# A nanobody against LCK_01004, one mutation at a time

This nanobody covers a mostly helical surface of LCK_01004, a UPF0342 protein from Leuconostoc citreum. Aromatic and aliphatic side chains lie there among glutamines and acidic residues, with a short loop alongside.

Target sequence: MTVNIYDNANEMASVLKETEQYTAWQNAFNAIQADEEAKQLFTKFQSVQVAVQQMMQSQQQPSADQEKEWDAIAADVQKNELITALLSTEQALNTLLTEINDIVTKPVADAYAKLRQK

Starting nanobody: EVQLVESGGGVVQPGRSLRLSCAASGFSIRFFTMSWVRQAPGKGLEWIGDINQFGILTYNPSLKSLVTISRDDSTNTLYLQMNSLRAEDTAIYYCAKLGSFYLGSEPLWGKGTLVTVSS

Predicted starting complex, target first:
């Protein structure tokens, strides 16, 4: 009998949408989309995050002007309850996915841990 | 090169405190959510807490009274302060840069540092 692990992965994706973590993220995302000021500020924040990620991959450092832009955006983001709610819900969702990954990979991790025990 | 290197682990007596460090290179931690996670022998990963790019802290409720996370952007270093250590706190402690589904980025993990709480 052949095991099709991808059926289980697809079912997990569907169940994820029913979790508190996913629901909270979806609600926060929708709230930003309905508020033009929050949406514009979030778009600026995303653009800076993309630029920083690209610099990291290229082993480049931000310029002084880029750091000033970040500081200004960060101050505005900290005051925006819709954006901070989204960031908080993304953290919770990411934590959940990390826990799921640990469950899935634990048998392999345990096997290697036993080798280190001598 | 982009990496995270934990340090400060070792053998400590029960009841003592320990501060772990996580040095980042190749990127600035101020722009990302940073996390501490631990794994006790034979157990799964246990999330300790996060500090996001705005300095907002979120902790595992079961560990909140025992740990403090901080970071120093000027030295690009993440810290974990642990107090009143017990034998069950024996674990490999990892720092991580969390990924983001919006950016399509994956987490970056350190190699871990072993903490053994033993008489």
């Amino acid at each position: 009998m052949t095991v099709n692990i991808y059926d289980n992965a697809n079912e997990m994706a569907s169940v994820l949408k029913e979790t508190e973590q996913y629901t909270a993220w979806q609600n926060a995302f929708n709230a930003i989309q309905a508020d033009e000021e929050a949406k514009q500020l979030f778009t600026k924040f995303q653009s800076v995050q993309v630029a920083v990620q690209q610099m990291m991959q290229s082993q480049q450092q931000p310029s002084a002007d880029q750091e000033k832009e970040w500081d200004a955006i960060a101050a505005d983001v900290q005051k925006n309850e819709l954006i901070t709610a989204l960031l908080s819900t993304e953290q919770a969702l990411n934590t959940l996915l990390t826990e799921i990954n640990d469950i899935v990979t634990k048998p392999v991790a345990d096997a290697y841990a036993k080798l280190r025990q001598k | 090169e982009v990496q995270l290197v934990e340090s400060g682990g070792g053998v400590v007596q029960p009841g003592r405190s320990l501060r772990l460090s996580c040095a980042a290179s190749g990127f600035s931690i101020r722009f990302f959510t940073m996390s501490w996670v631990r794994q006790a022998p034979g157990k799964g990963l246990e999330w300790i807490g996060d500090i996001n790019q705005f300095g907002i802290l979120t902790y595992n409720p079961s560990l909140k009274s025992l740990v403090t996370i901080s970071r120093d952007d000027s030295t690009n270093t993440l810290y974990l302060q642990m107090n009143s250590l017990r034998a069950e706190d024996t674990a490999i402690y990892y720092c991580a840069k969390l990924g983001s589904f919006y950016l399509g980025s994956e987490p970056l993990w350190g190699k871990g540092t072993l903490v053994t709480v033993s008489s």

All structures, and all judgments of whether a mutation helps, hurts or preserves binding, are computed rather than measured. Each trial mutates the current lead, the best design so far. Numbering runs sequentially along each chain and follows no antibody scheme.

## Trial 1: T33V

T33V is predicted to stabilize binding. In CDR1, threonine only grazes target Gln91, whereas valine, similar in shape but nonpolar, rests against it. Binder Leu98 also reaches that glutamine, and CDR3 gains backbone hydrogen bonds with target Glu90 and Gln53. This variant becomes the current lead.

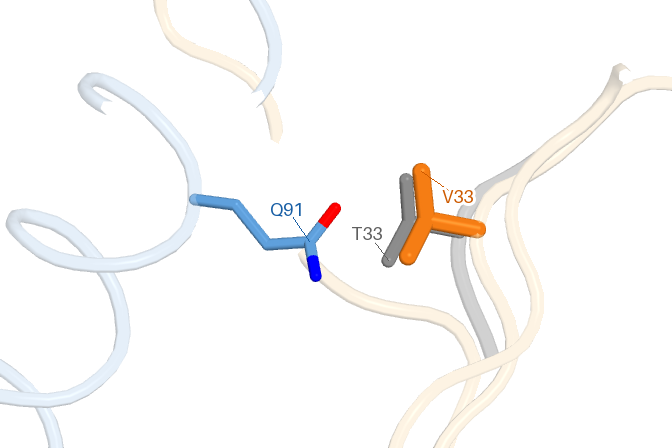
T33V beside target Gln91, with the old side chain gray, the new one orange and target residues blue. Dashes in these pictures mark polar contacts in a single prediction; the discussion ignores those that don't recur across predictions.

## Trial 2: Y102I

Y102I brings a predicted loss in complex formation. This CDR3 tyrosine nestles among target Phe42, Phe45, Gln46, Gln49 and Leu87, with a hydrogen bond to Gln49 and backbone bonds to Gln46 and Glu90. Isoleucine instead meets target Glu90 and Leu93, and the pose shifts, probably because it cannot fill the same space.

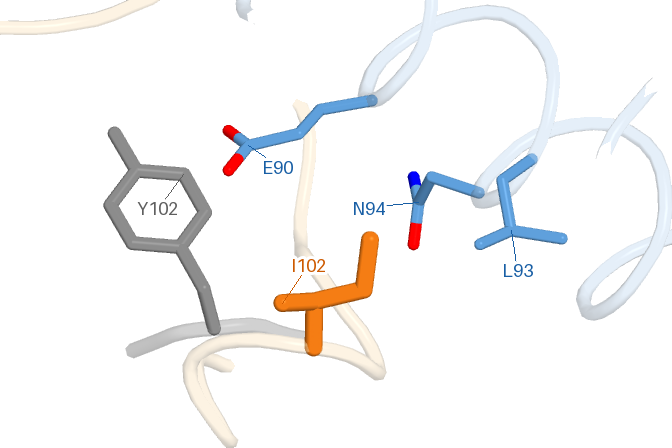
Y102I with target Glu90, Leu93 and Asn94, the old binder overlaid on the new pose.

## Trial 3: R30H

Computed against the current lead, R30H is strongly negative for binding. Arg30 in CDR1 forms salt bridges with target Glu67 and Asp71; with histidine, the nanobody cannot be placed reliably. The shorter, mostly uncharged side chain likely cannot serve this acidic pair.

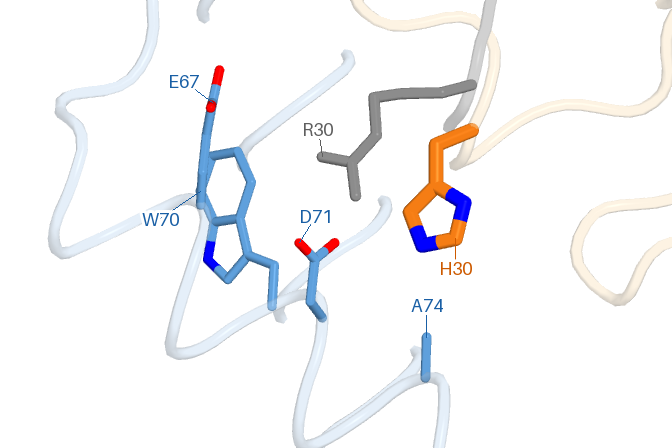
R30H with target Glu67, Trp70, Asp71 and Ala74.

## Trial 4: G99L

G99L sends predicted binding sharply downward. Gly99 in CDR3 makes a backbone hydrogen bond with target Asn94, while the leucine variant yields no trustworthy complex. The loop may need glycine's small size or unusual backbone freedom.

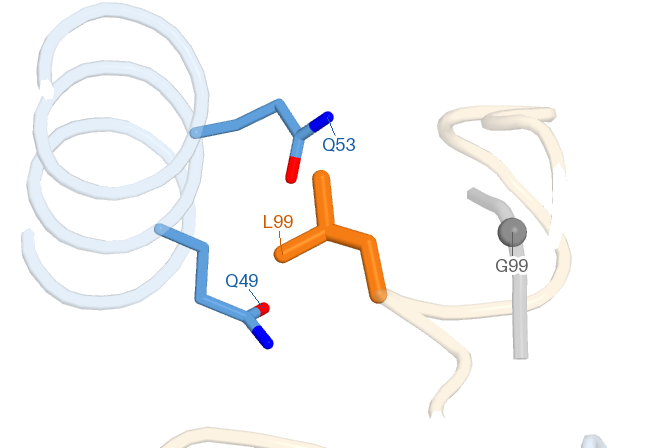
G99L with target Gln49 and Gln53, the old binder overlaid on the new pose.

## Trial 5: D50Q

When it comes to D50Q, modelled binding stays about where it was. Both side chains at this CDR2 position hydrogen-bond to target Gln91, although glutamine sits less snugly against it. That suggests the negative charge is dispensable. The current lead keeps Asp50.

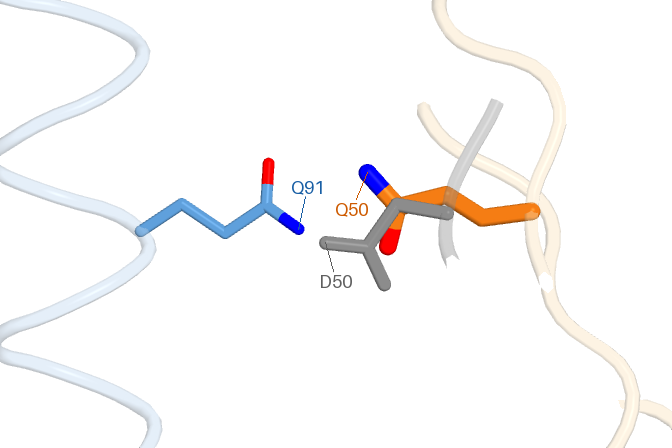
D50Q beside target Gln91.

## Trial 6: Y102L

Under Y102L, predicted affinity goes down. Leucine touches target Trp25 and Glu90, giving up tyrosine's hydrogen bonds and its seat by target Phe42 and Phe45. Binder Phe31 and Phe32 lose contacts too. Hydrophobic character alone seems insufficient here.

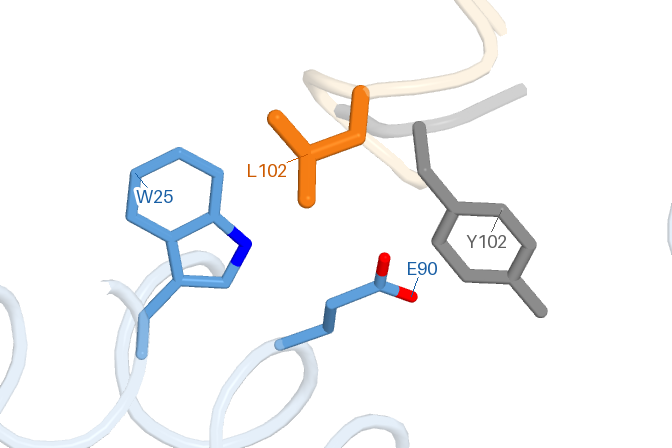
Y102L with target Trp25 and Glu90, the old binder overlaid on the new pose.

## Trial 7: S28Y

The computed verdict on S28Y is roughly neutral for binding. Serine in CDR1 hydrogen-bonds to Gln61 in the target's loop. Tyrosine keeps that bond and also lies against target Gln61 and Pro62, but the added contact brings no clear benefit, so Ser28 stays.

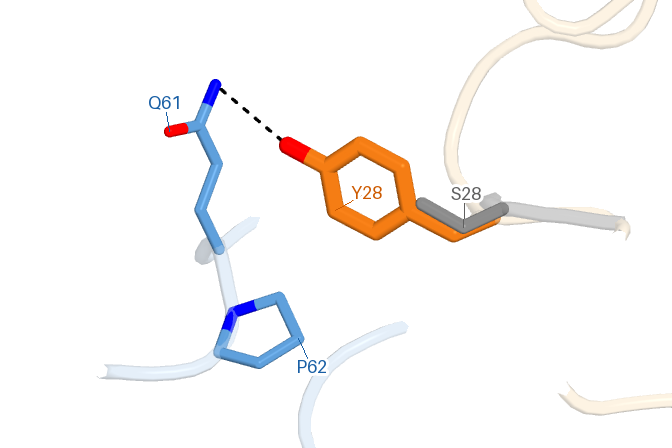
S28Y with target Gln61 and Pro62.

## Trial 8: F101Y

For complex formation, F101Y is a predicted loss. Phe101 in CDR3 lies along target Glu90, Leu93, Asn94 and Leu97. Tyrosine retains most of this, including a backbone hydrogen bond with Glu90, but loses Leu93, while binder Tyr102 loses its own backbone bond with Glu90. The hydroxyl may suit this partly nonpolar patch poorly.

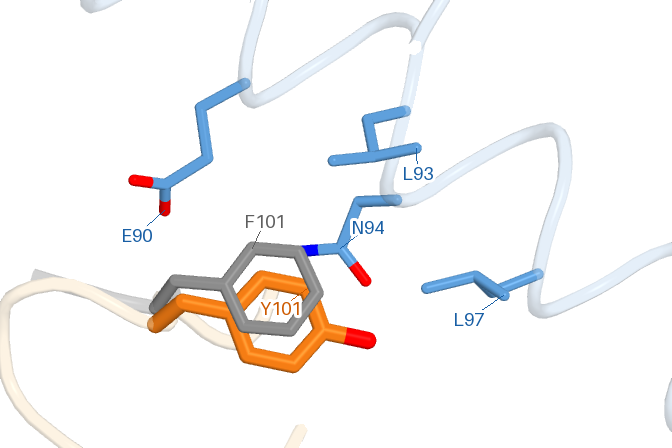
F101Y with target Glu90, Leu93, Asn94 and Leu97.

## Trial 9: F31H

Compared with the current lead, F31H computes as negative for binding. Phe31 in CDR1 contacts target Val52, Pro62 and Trp70. Histidine keeps Val52 and Trp70 but loses Pro62 and a backbone hydrogen bond with target Gln49. These hydrophobic neighbors probably prefer the larger, less polar ring.

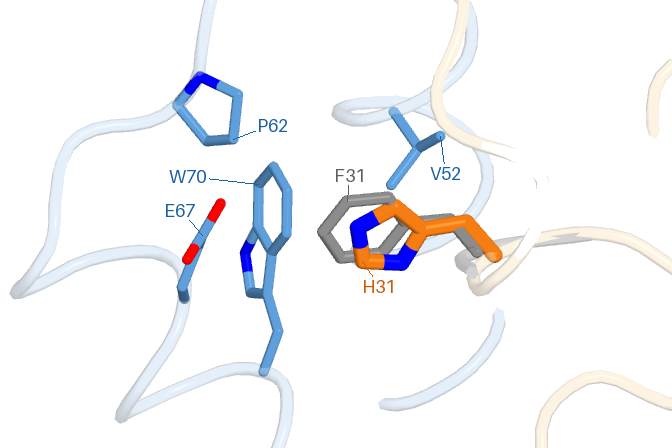
F31H with target Val52, Pro62, Glu67 and Trp70.

## Trial 10: F101N

With F101N, the predicted direction for binding is steeply downward. Phenylalanine covers target Leu93 and Leu97, whereas asparagine leaves the nanobody without a dependable placement. A small polar amide is presumably a poor partner for those leucines.

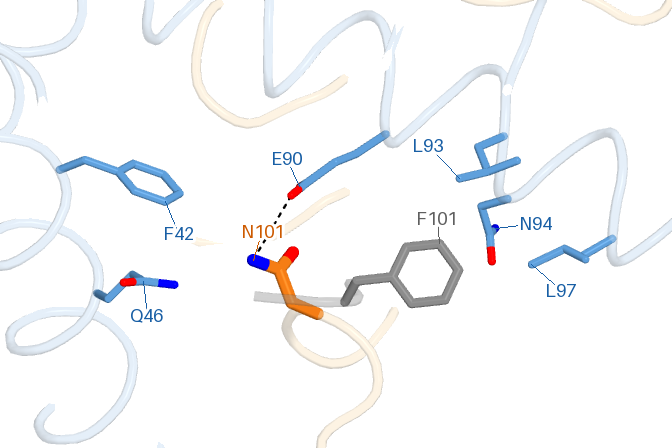
F101N with target Phe42, Gln46, Glu90, Leu93, Asn94 and Leu97.

## Trial 11: F101H

As for F101H, modelled binding gets much worse. No credible complex emerges to compare with phenylalanine's fit along the target helix from Glu90 to Leu97. Histidine is aromatic but polar, suggesting that a flat ring is not enough.

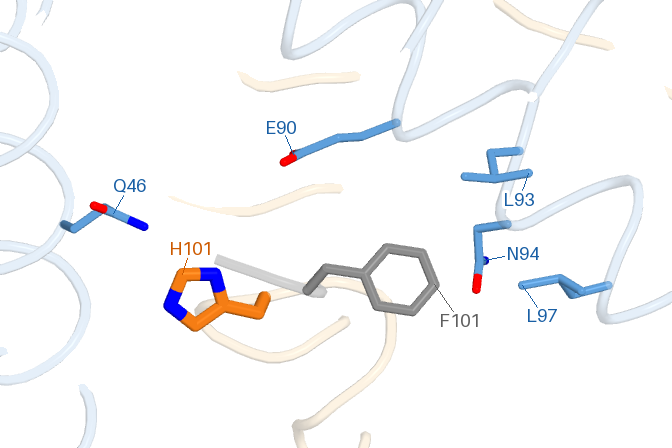
F101H with target Gln46, Glu90, Leu93, Asn94 and Leu97.

## Trial 12: F101K

Under F101K, expected affinity falls a long way. Lysine could in principle pair with target Glu90, which phenylalanine touches, but its pose is too uncertain to interpret. Every replacement tried here is more polar than phenylalanine, pointing to a need for a nonpolar side chain.

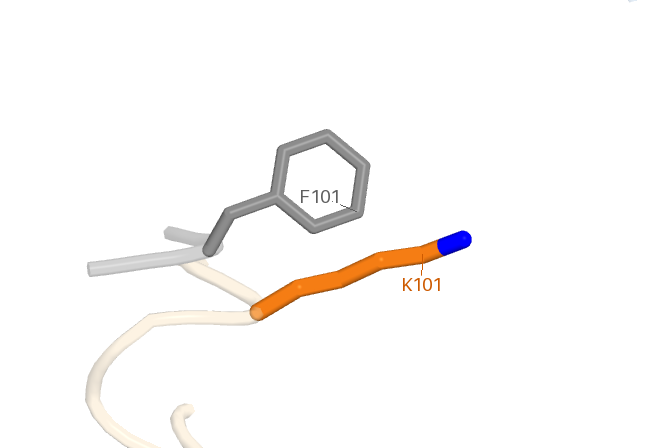
F101K, with the old binder overlaid on the new pose and no target residue close enough to draw.

## Trial 13: Y102T

Y102T is predicted to destabilize binding. Threonine hydrogen-bonds to target Glu90 but forfeits tyrosine's broad contact with target Phe42, Phe45, Gln46, Gln49 and Leu87. A small polar group apparently cannot make up for that surface.

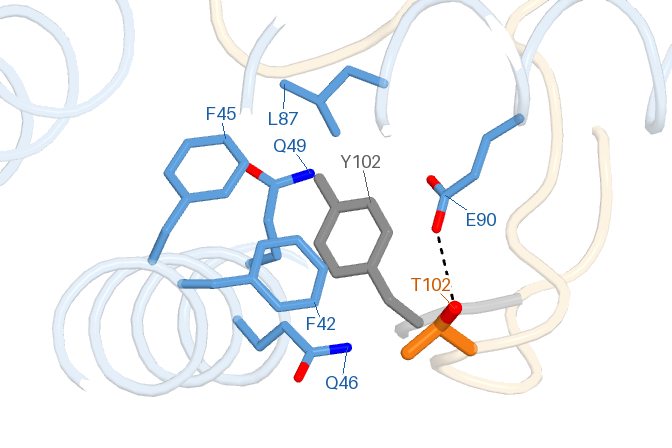
Y102T with target Phe42, Phe45, Gln46, Gln49, Leu87 and Glu90.

## Trial 14: L98M

L98M delivers a predicted gain in complex formation. Both residues at this CDR3 position lean on target Gln91, so the local contact does not explain it. Elsewhere, binder Phe32 reaches target Gln53, and framework Leu45 gains a backbone hydrogen bond with target Asp102. Flexible methionine may let the interface settle. Met98 joins Val33 in the current lead.

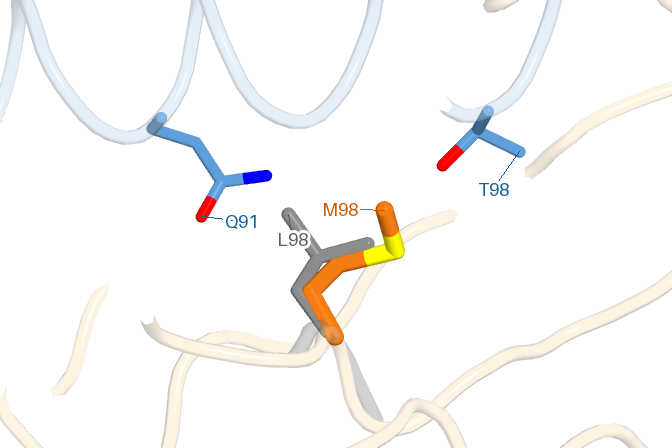
L98M with target Gln91 and Thr98.

## Trial 15: Y102F

Set against the current lead, Y102F is negative for computed binding. Only a hydroxyl is removed, yet the ring leaves target Phe42 and Phe45 for Glu90, Leu93 and Asn94. Tyrosine's hydrogen bond with target Gln49, missing from every replacement tried, may hold the ring in place.

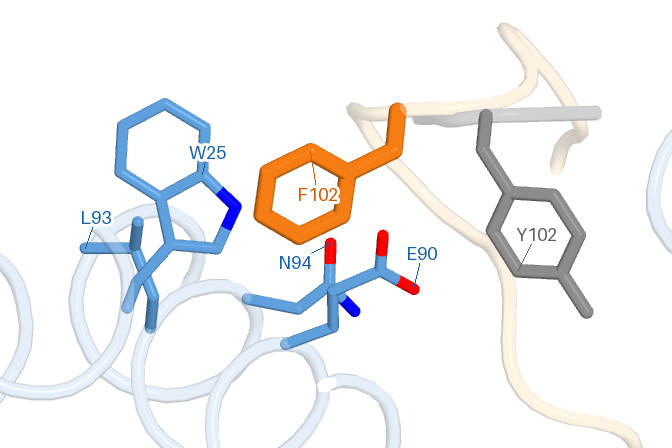
Y102F with target Trp25, Glu90, Leu93 and Asn94, the old binder overlaid on the new pose.

## Trial 16: L103T

L103T moves predicted binding upward. Threonine keeps this CDR3 position against target Gln49 and Val50 but drops leucine's backbone hydrogen bond with target Gln53. That glutamine now bonds to binder Lys97 and trades a hydrogen bond with binder Ser105 for close packing. The smaller side chain may allow this rearrangement. Thr103 is carried forward.

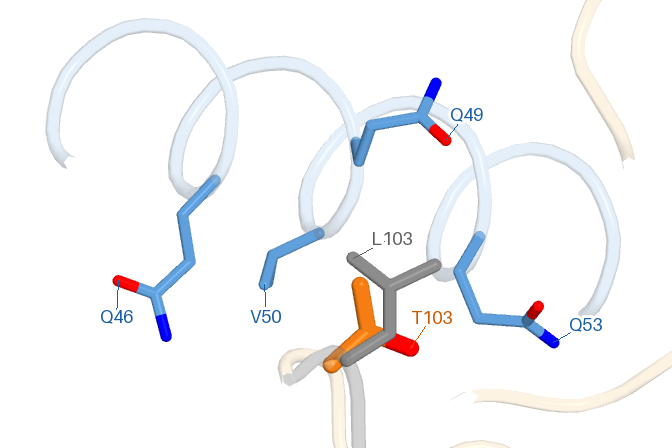
L103T with target Gln46, Gln49, Val50 and Gln53.

## Trial 17: M98I

With M98I, modelled binding gets worse. Methionine rests on target Gln91, while isoleucine finds no lasting contact, and framework Trp109 loses target Thr98. Unlike leucine and methionine, isoleucine branches right beside the backbone, which may hinder its reach.

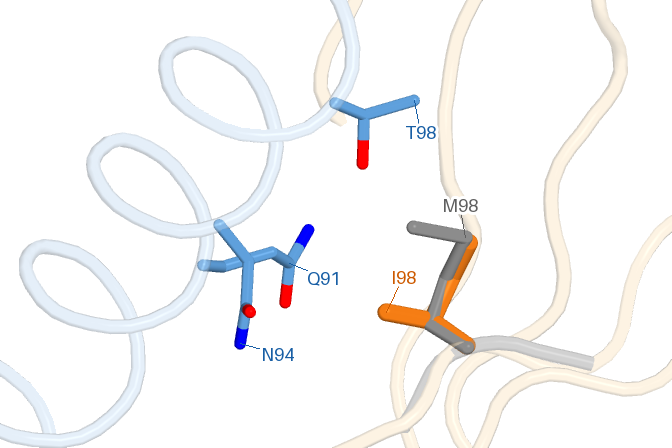
M98I with target Gln91, Asn94 and Thr98.

## Trial 18: S100K

Under S100K, predicted affinity drops. Serine in CDR3 only brushes target Glu90 and Asn94. Lysine hydrogen-bonds to target Gln49, but binder Phe31 loses its backbone bond with that residue, and binder Val33 and Gln53 lose target Gln91 and Trp70, respectively. The long side chain seems to disturb more than it adds.

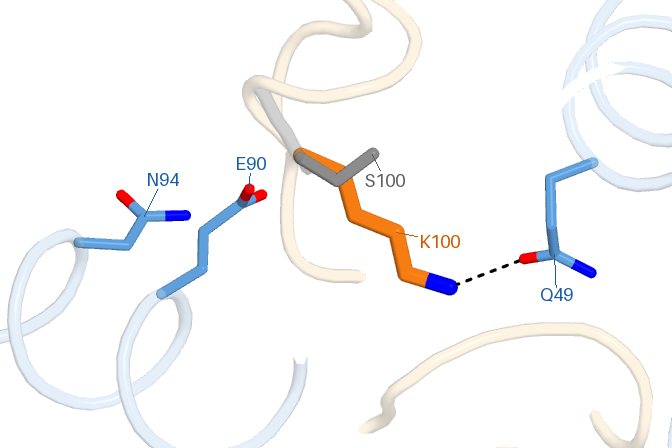
S100K with target Gln49, Glu90 and Asn94.

## The resulting design: T33V, L98M and L103T

The best design overall is that of trial 16, carrying T33V, L98M and L103T. It ranks far above the start in predicted binding, and its interface is modelled with confidence.

Final sequence: EVQLVESGGGVVQPGRSLRLSCAASGFSIRFFVMSWVRQAPGKGLEWIGDINQFGILTYNPSLKSLVTISRDDSTNTLYLQMNSLRAEDTAIYYCAKMGSFYTGSEPLWGKGTLVTVSS

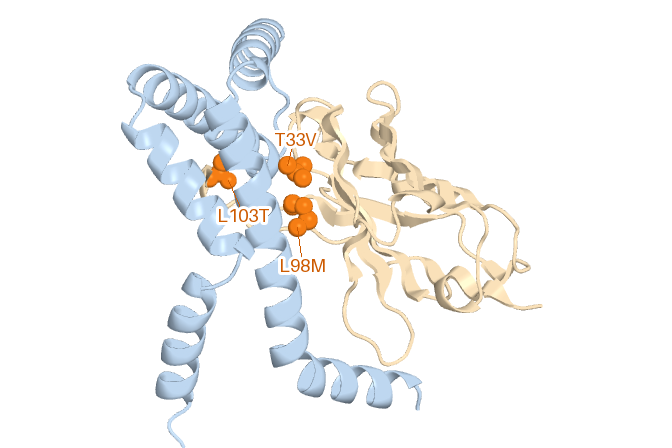
The whole final complex, with the target pale blue, the binder pale orange and the side chains changed by T33V, L98M and L103T as orange spheres.

## What this target wants from a binder

The predictions favor two distinct aromatics in CDR3: nonpolar Phe101 against the target helix bearing Leu97, and Tyr102 beside target Phe42 and Phe45, hydrogen-bonded to Gln49. In CDR1, they favor the long, positive Arg30 for target Glu67 and Asp71, and hydrophobic Phe31 for target Val52, Pro62 and Trp70. Binder Phe54 also makes broad contact, though no trial tests it.

Around these anchors, the models prefer nonpolar Val33 and flexible Met98 against target Gln91, and compact Thr103 by target Gln49 and Val50. Binder positions 28 and 50 tolerate the one alternative tried at each.

On the binder, the predictions argue against bulk at 99, lysine at 100, isoleucine at 98, histidine at 30 or 31, added polarity at 101, and replacing Tyr102, even with phenylalanine.